# Tuning an antibody Fv against a COX assembly protein

The target, a mitochondrial COX assembly protein from ants (Formicidae): MKRFVLVYIFTVISGDPNDRSLRKVEKDVLIPKLMREITRAEKCANEVNDFNECCVNFGLRMIIKCRKENAQMKTCMEKWYYNDDFIKECTEQYLNERSEYRRTGIPKKGRNKRLETSL

The starting Fv: VH: EVQLLESGGGLVQPGGSLRLSCAASGFTFSDYMMAWVRQAPGKGLEWVSRILSSGDDTHYADSVKGRFTISRDNSKNTLYLQMNSLRAEDTAVYYCAGSEFPFDDEGFGKDHRDLVHWGQGTLVTVSS VL: DIQMTQSPSSLSASVGDRVTITCRASQSVYNELAWYQQKPGKAPKLLIYKASNLQTGVPSRFSGSGSGTEFSLTISGLQPDDFATYYCQQDYSTPSTFGQGTKVEIK

This is the structural model for those sequences.
Amino acid sequence: MKRFVLVYIFTVISGDPNDRSLRKVEKDVLIPKLMREITRAEKCANEVNDFNECCVNFGLRMIIKCRKENAQMKTCMEKWYYNDDFIKECTEQYLNERSEYRRTGIPKKGRNKRLETSL
Amino acid sequence: EVQLLESGGGLVQPGGSLRLSCAASGFTFSDYMMAWVRQAPGKGLEWVSRILSSGDDTHYADSVKGRFTISRDNSKNTLYLQMNSLRAEDTAVYYCAGSEFPFDDEGFGKDHRDLVHWGQGTLVTVSS
Amino acid sequence: DIQMTQSPSSLSASVGDRVTITCRASQSVYNELAWYQQKPGKAPKLLIYKASNLQTGVPSRFSGSGSGTEFSLTISGLQPDDFATYYCQQDYSTPSTFGQGTKVEIK
């Protein structure tokens, strides 16, 4: 690891755990990614599972045979993407996880890797 | 080419009703969140209502809640606004607008909540 | 509801000028702010999304900045086509809300 990059990382780690401001990449990429992960794993888990089961049953034919299941999954995900309370919850969860990282230096990377499937 | 074409505007007395329609073409209508935005003569833009791509989830501005009903028919690529108990302050050009669903099966998708497609508007005048 | 306040409400400028319009939210909208351009008798057109991202087909002389409660739209090297009314919009919280508009006129 380059000395400059290491110093930058430790400066971020030593930041104020009570800071609630968000950087552009956090707003544009990281929070939306967290929302997608939680939506697929928790809020729309049944719809994701139904689509996965359909894909397993039909294999290469899934593009044609699983359109209903795909549409139901997309509809559920859209519902949660526009849910104001969910957006606030995910923003708070992101900020709380960042605060814990700043306090302890222990990253939460991989804790939410139950979305490792490429659905 | 993308087109949104509003219709159904006109002159109506206070307490009356109108139904606006918005015909969509040139994009996959069923992938879009749709909204109505209005603009009173000489005034700014006011968000009125939105409906999610499936038609199952709606929201309204407080000024129209209980009087207006947004709906869509994805088989006809058409958005609707049923306006009841109309008031003078509802006088405006009503725009149909849309934003693409931001998630897909393979990645982040198109992360737009913003209204990228707009119609040319239809005028509603509520006057005695 | 989140109130959006634009400043100034109008301004006069010449071709080639640098123009800055500001938008203030009554509470944080993070980066969920859009800018629209509207010409008389026309529908609004999306210029900037998520505070600073340029929409496809919009000239690079337009730029957006800010986050939280304070945002700016800047037009560098004003062109005749840019004389219009500009609106900011937050879409962080429902109901979505617009600023009152800023009219940019020929000096």

The site is mostly helical, with one stretch running from K24 to R40, another from N70 to L95, and a short loop at R20 to L22. Every structure and outcome here is a computational prediction, and none comes from an assay.

Antibody residues are marked VH or VL and numbered sequentially along each chain, while unmarked residues belong to the target. Each candidate is built on and compared with the template, the best design so far.

## CDR-H2 and the surrounding loops

Is there any binding benefit from VH L52F with VL Y30W? The starting Fv has no reliable pose, so neither original residue has known contacts. The pair is a predicted liability. The pose stays uncertain, leaving no contacts to explain why.

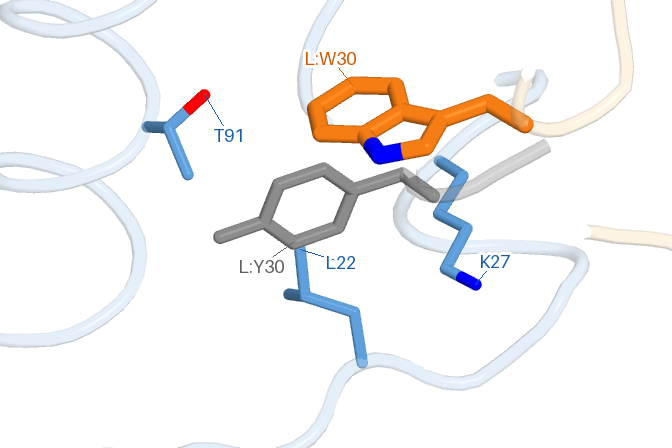
VL Y30W near target L22, K27 and T91, with the old side chain gray, the new one orange and the target's residues blue. Each close-up shows one of several predicted models, with close polar atoms joined by dashes; the text goes by what most predictions agree on, which may be fewer bonds.

If VL S52D were adopted, would it be worth keeping? This CDR-L2 serine has no known partner either. Yes, predicted binding improves, and the candidate becomes the template. The Fv now has a defined pose in which the aspartate forms a salt bridge with K24, a charge pairing that probably helps anchor the light chain.

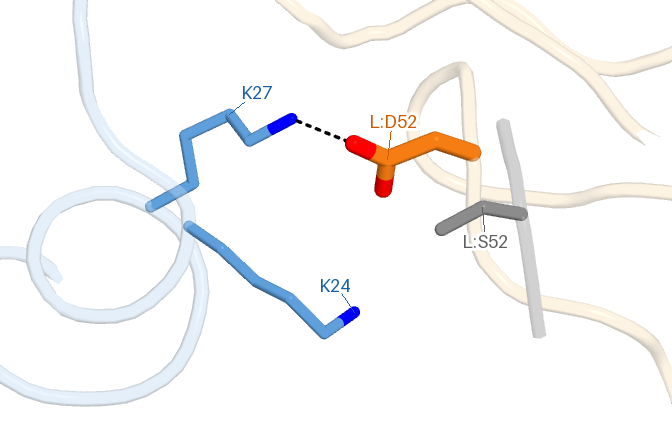
VL S52D with target K24 and K27.

Would you keep VH L52V with VL D52W, or drop it? VH L52 rests against E78 and Y82, and VL D52 pairs with K24. Drop it, as modelled binding suffers badly. No reliable pose remains. Tryptophan cannot form the salt bridge and valine has less reach than leucine, so either could be responsible.

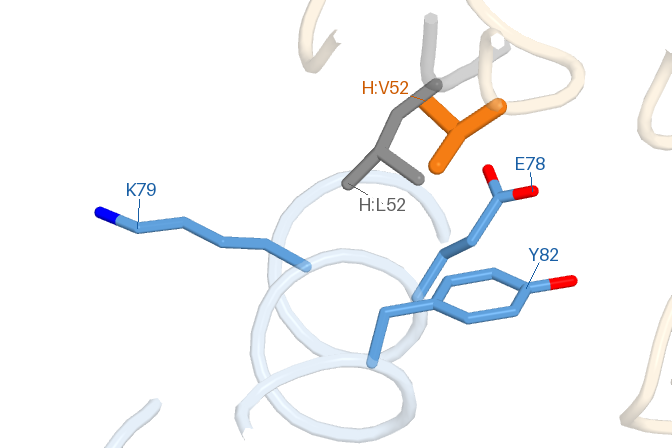
VH L52V with target E78, K79 and Y82.

Does VH S54T strengthen binding? This CDR-H2 serine lies against T75. No, binding is predicted to weaken, and the pose becomes uncertain. Threonine adds only a methyl group, which suggests that this spot has little room for branching.

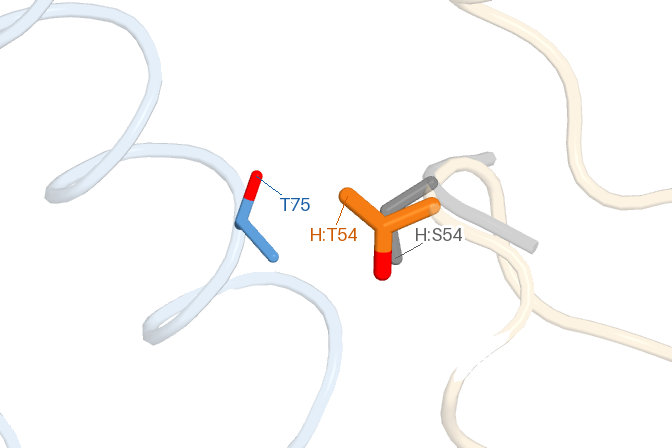
VH S54T beside target T75.

Is anything gained from VH P102I with VL D52S? The proline sits against Y81, and the aspartate pairs with K24. No, the computed result is worse, with no dependable pose. Restoring serine removes the earlier salt bridge, which may be explanation enough, though losing proline could also loosen CDR-H3.

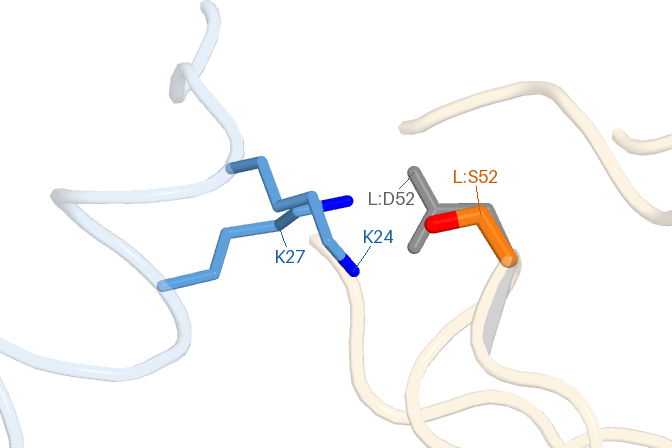
VL D52S near target K24 and K27, with the candidate overlaid on the template's pose.

Would VL Y30W with VL N53S be worth adopting? The tyrosine contacts L22 and T91, while the asparagine hydrogen-bonds to K24. No, predicted binding declines and the pose is unresolved. Tryptophan may be too bulky, or serine too short to reach the lysine.

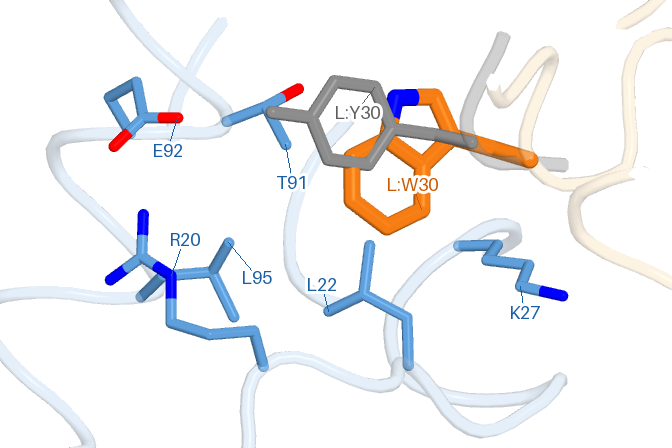
VL Y30W among target R20, L22, K27, T91, E92 and L95.

## CDR-H3 and the helical face

Would you keep or drop VH F108W with VL T94S? The phenylalanine touches V29 and K33, and the threonine hydrogen-bonds to D84 through both backbone and side chain. Keep it: predicted binding improves greatly, and both mutations enter the template.

The tryptophan settles against a different patch, made of M35, R36, T39, M77 and Y81. VL S94 retains only the backbone bond to D84, and VH R113 gains contact with I87. A broad indole ring bridging both helical stretches is the likely source of the gain, although the two mutations are not separated here.

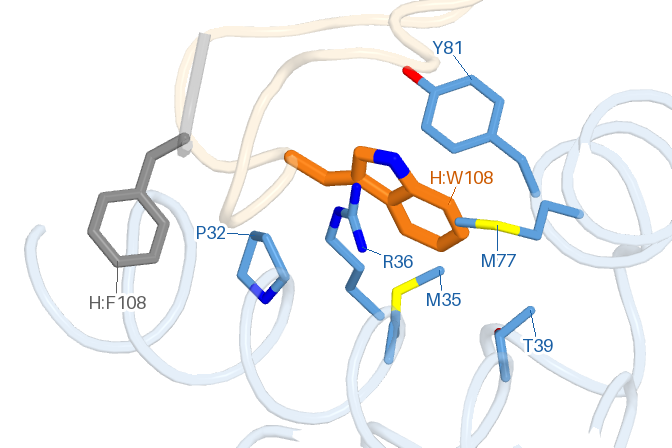
VH F108W with target P32, M35, R36, T39, M77 and Y81, with the previous template overlaid on the new pose.

Does VH E106Y strengthen binding? The glutamate's backbone hydrogen-bonds to R36. No, modelled binding is much weaker. The tyrosine reaches M62, and the backbone bond moves to R40. The ring may pull the loop out of place, or the negative charge may be missed beside these arginines. A new contact does not guarantee a better design.

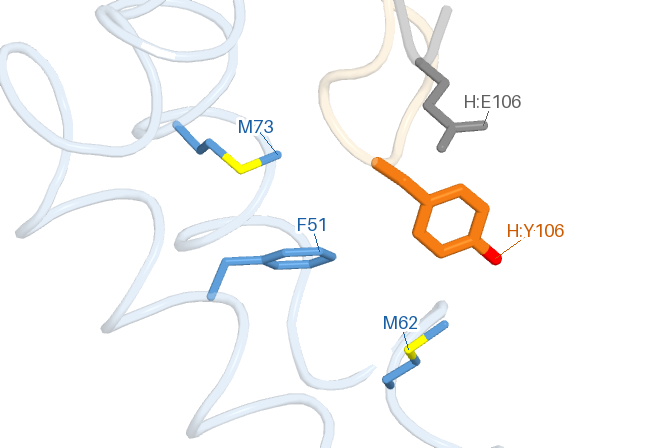
VH E106Y with target F51, M62 and M73, with the template overlaid on the candidate's pose.

Is there any benefit from VH F103D? This ring nestles among N70, M73, K74 and M77. None is predicted, and the candidate fares worse. The aspartate makes no lasting contact, even with K74 nearby. The methionines and the lysine's hydrocarbon stem appear to suit a nonpolar partner better than a small, charged one.

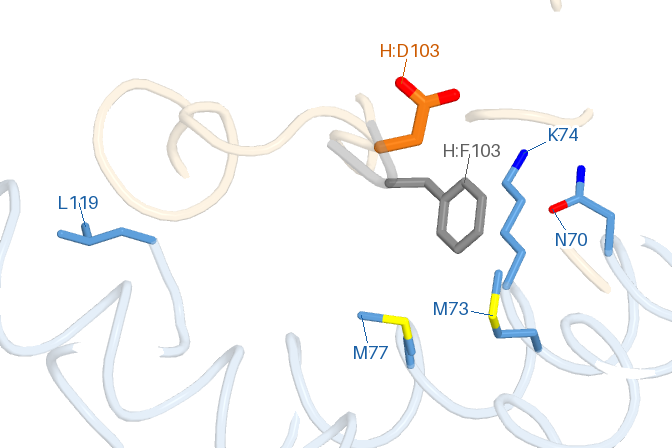
VH F103D with target N70, M73, K74, M77 and L119.

If VH F101P and VL N53L were adopted, would they be worth keeping? The phenylalanine lies across K74, M77, E78, Y81 and Y82, and the asparagine hydrogen-bonds to K24 and D28. No, computed binding declines.

Proline has no stable contact, and leucine only grazes K24. Neighbors rearrange too: VH F103 trades M73 for E78, VH R113 leaves I87 but bonds to the Y81 backbone, VL Y30 gains K27, and VH D31 loses its salt bridge with K74. The new contacts apparently cannot replace the lost ring and polar bonds.

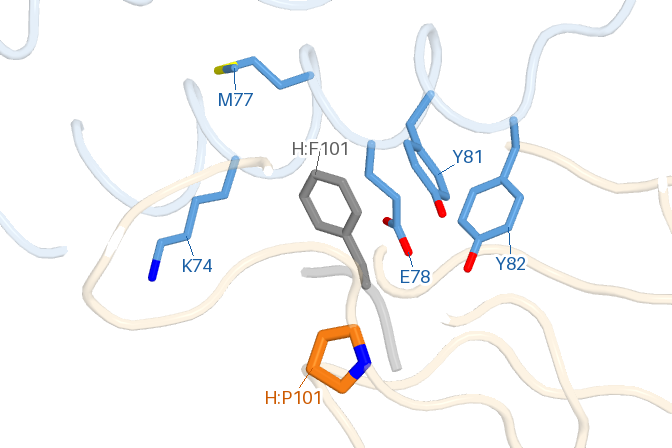
VH F101P with target K74, M77, E78, Y81 and Y82.

Keep or drop VH R113F with VL Y30I? The arginine lies along Y81, Y82 and I87, while the tyrosine touches T91 and L95 and hydrogen-bonds to E92. Drop it, since predicted binding falls sharply and no clear pose survives. Both mutations remove polar groups from side chains that also pack, so hydrophobicity alone seems a poor substitute in at least one place.

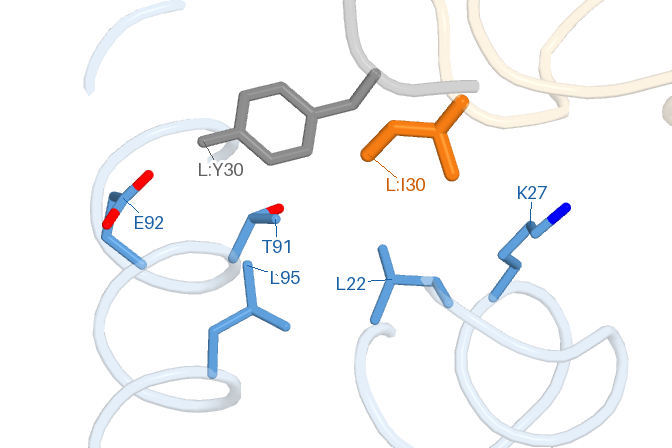
VL Y30I with target L22, K27, T91, E92 and L95.

Does VH F101P strengthen binding when paired with VL N53K? Again, the ring contacts the patch from K74 to Y82, and the asparagine bonds to K24 and D28. No, binding is predicted to be far weaker, with no settled pose. Only lysine in place of leucine distinguishes this from the milder VH F101P candidate, so repulsion from K24 and K27 plausibly adds to the damage.

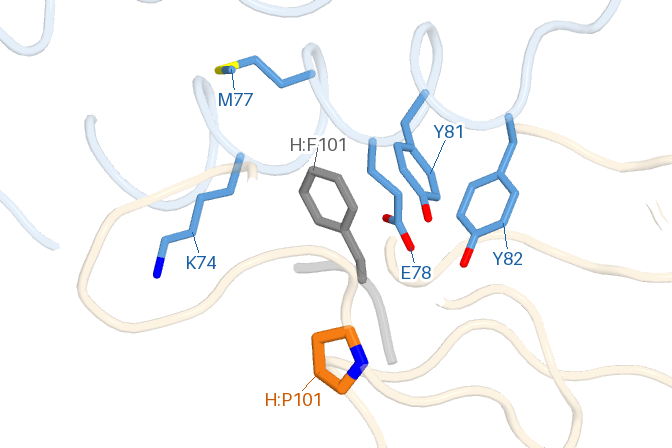
VH F101P shown against target K74, M77, E78, Y81 and Y82.

## Around P32 and the Y81 to D84 stretch

Any benefit from VH G109H with VL S93T? The glycine only brushes D28 and P32, and the serine scarcely reaches D84. Yes, there is a predicted benefit, and this pair joins the template.

The histidine has no persistent contact, and the threonine still just skims D84. Elsewhere, VH S99 gains hydrogen bonds to Y82 and the backbone of VH D105 bonds to R40, while VH S54 leaves T75. The effect looks indirect, perhaps through a better-shaped CDR-H3, and cannot be assigned to either mutation.

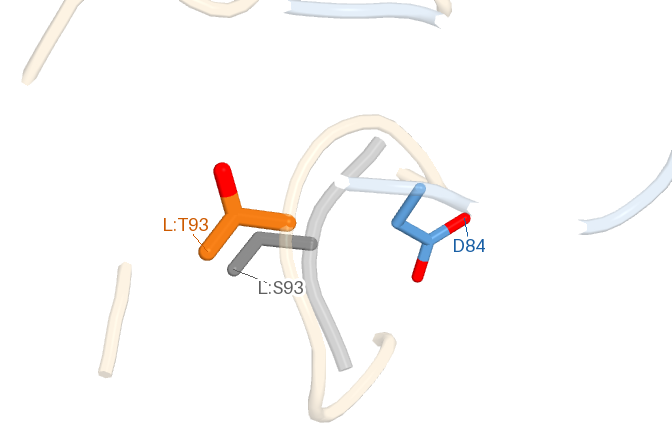
VL S93T beside target D84.

Would VH L52N with VH D111S be worth keeping? The leucine rests on E78 and Y82, and the aspartate on P32. No, predicted binding declines steeply and the pose loses definition. A polar amide may sit poorly against the Y82 ring, and serine may fall short of P32.

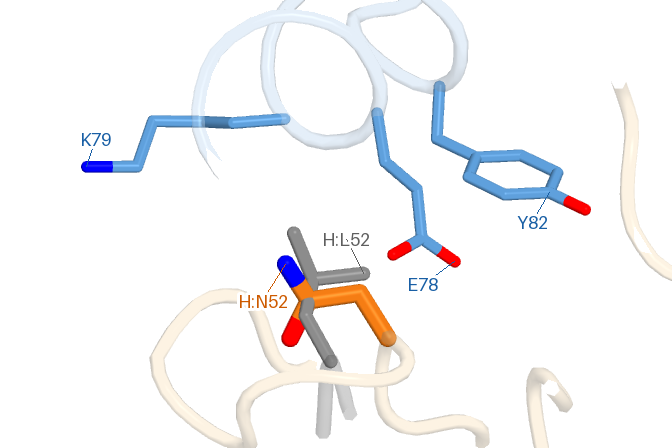
VH L52N with target E78, K79 and Y82.

Would you keep or drop VH L52Y with VH K110V? The leucine has the same partners, and the lysine's backbone hydrogen-bonds to Y81. Drop it, because modelled binding suffers heavily, again without a trustworthy pose. Tyrosine could crowd the site, or branched valine could distort the loop. Leucine may simply fit best, but each of its replacements comes with a second mutation.

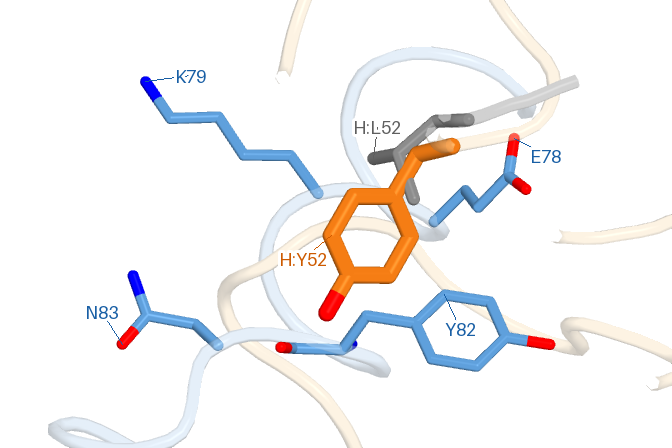
VH L52Y near target E78, K79, Y82 and N83, with the candidate overlaid on the template's pose.

Does VH W108F with VL E32N strengthen binding? The tryptophan covers M35, R36, T39, M77 and Y81 and bonds to R36 through its backbone, whereas the glutamate has no regular partner. No, predicted binding is much weaker.

Phenylalanine only grazes R36, and the asparagine also finds no partner. VH S30 and VH S99 lose their bonds to K74 and Y82. New contacts from VH F103 to Y81, VH G107 to R36 and VH H109 to P32 do not compensate. This supports a central role for the tryptophan, though the lost VL charge could contribute.

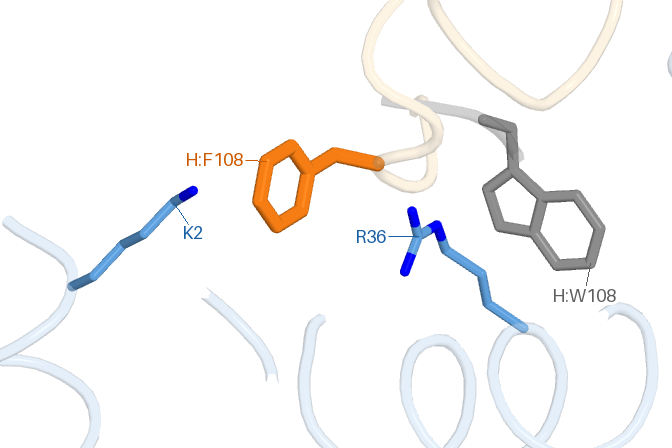
VH W108F with target K2 and R36, with the template overlaid on the candidate's pose.

## What this target wants

The best design carries VH F108W and G109H with VL S52D, S93T and T94S. It has a confidently modelled interface and is predicted to bind far better than the start.

Its sequence: VH: EVQLLESGGGLVQPGGSLRLSCAASGFTFSDYMMAWVRQAPGKGLEWVSRILSSGDDTHYADSVKGRFTISRDNSKNTLYLQMNSLRAEDTAVYYCAGSEFPFDDEGWHKDHRDLVHWGQGTLVTVSS VL: DIQMTQSPSSLSASVGDRVTITCRASQSVYNELAWYQQKPGKAPKLLIYKADNLQTGVPSRFSGSGSGTEFSLTISGLQPDDFATYYCQQDYTSPSTFGQGTKVEIK

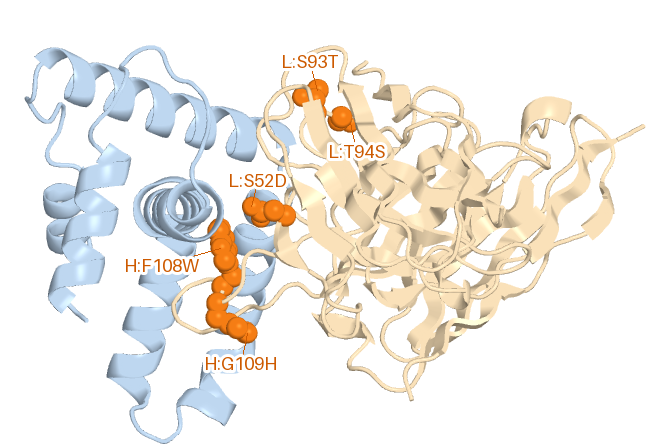
The final complex, with the target pale blue, the binder pale orange and side chains that differ from the start as orange spheres.

The predictions favor an aromatic CDR-H3 lying across the helices: tryptophan at VH 108 between M35 and Y81, and phenylalanines at VH 101 and 103 around K74 and M77. Y82 appears well served by VH L52, the hydroxyl of VH S99 and the long side chain of VH R113.

Around that core, they favor matched polar groups. VL D52 pairs with K24 and K27, VL N53 bonds to K24 and D28, and VH D31 pairs with K74. VL Y30 supplies both a ring for L22, T91 and L95 and a hydroxyl for E92.

They disfavor aspartate at VH 103, tyrosine at VH 106, threonine at VH 54 and lysine at VL 53. Shrinking the other CDR-H3 rings or replacing VH L52 or VL Y30 also looks unpromising, though that evidence comes only from paired mutations.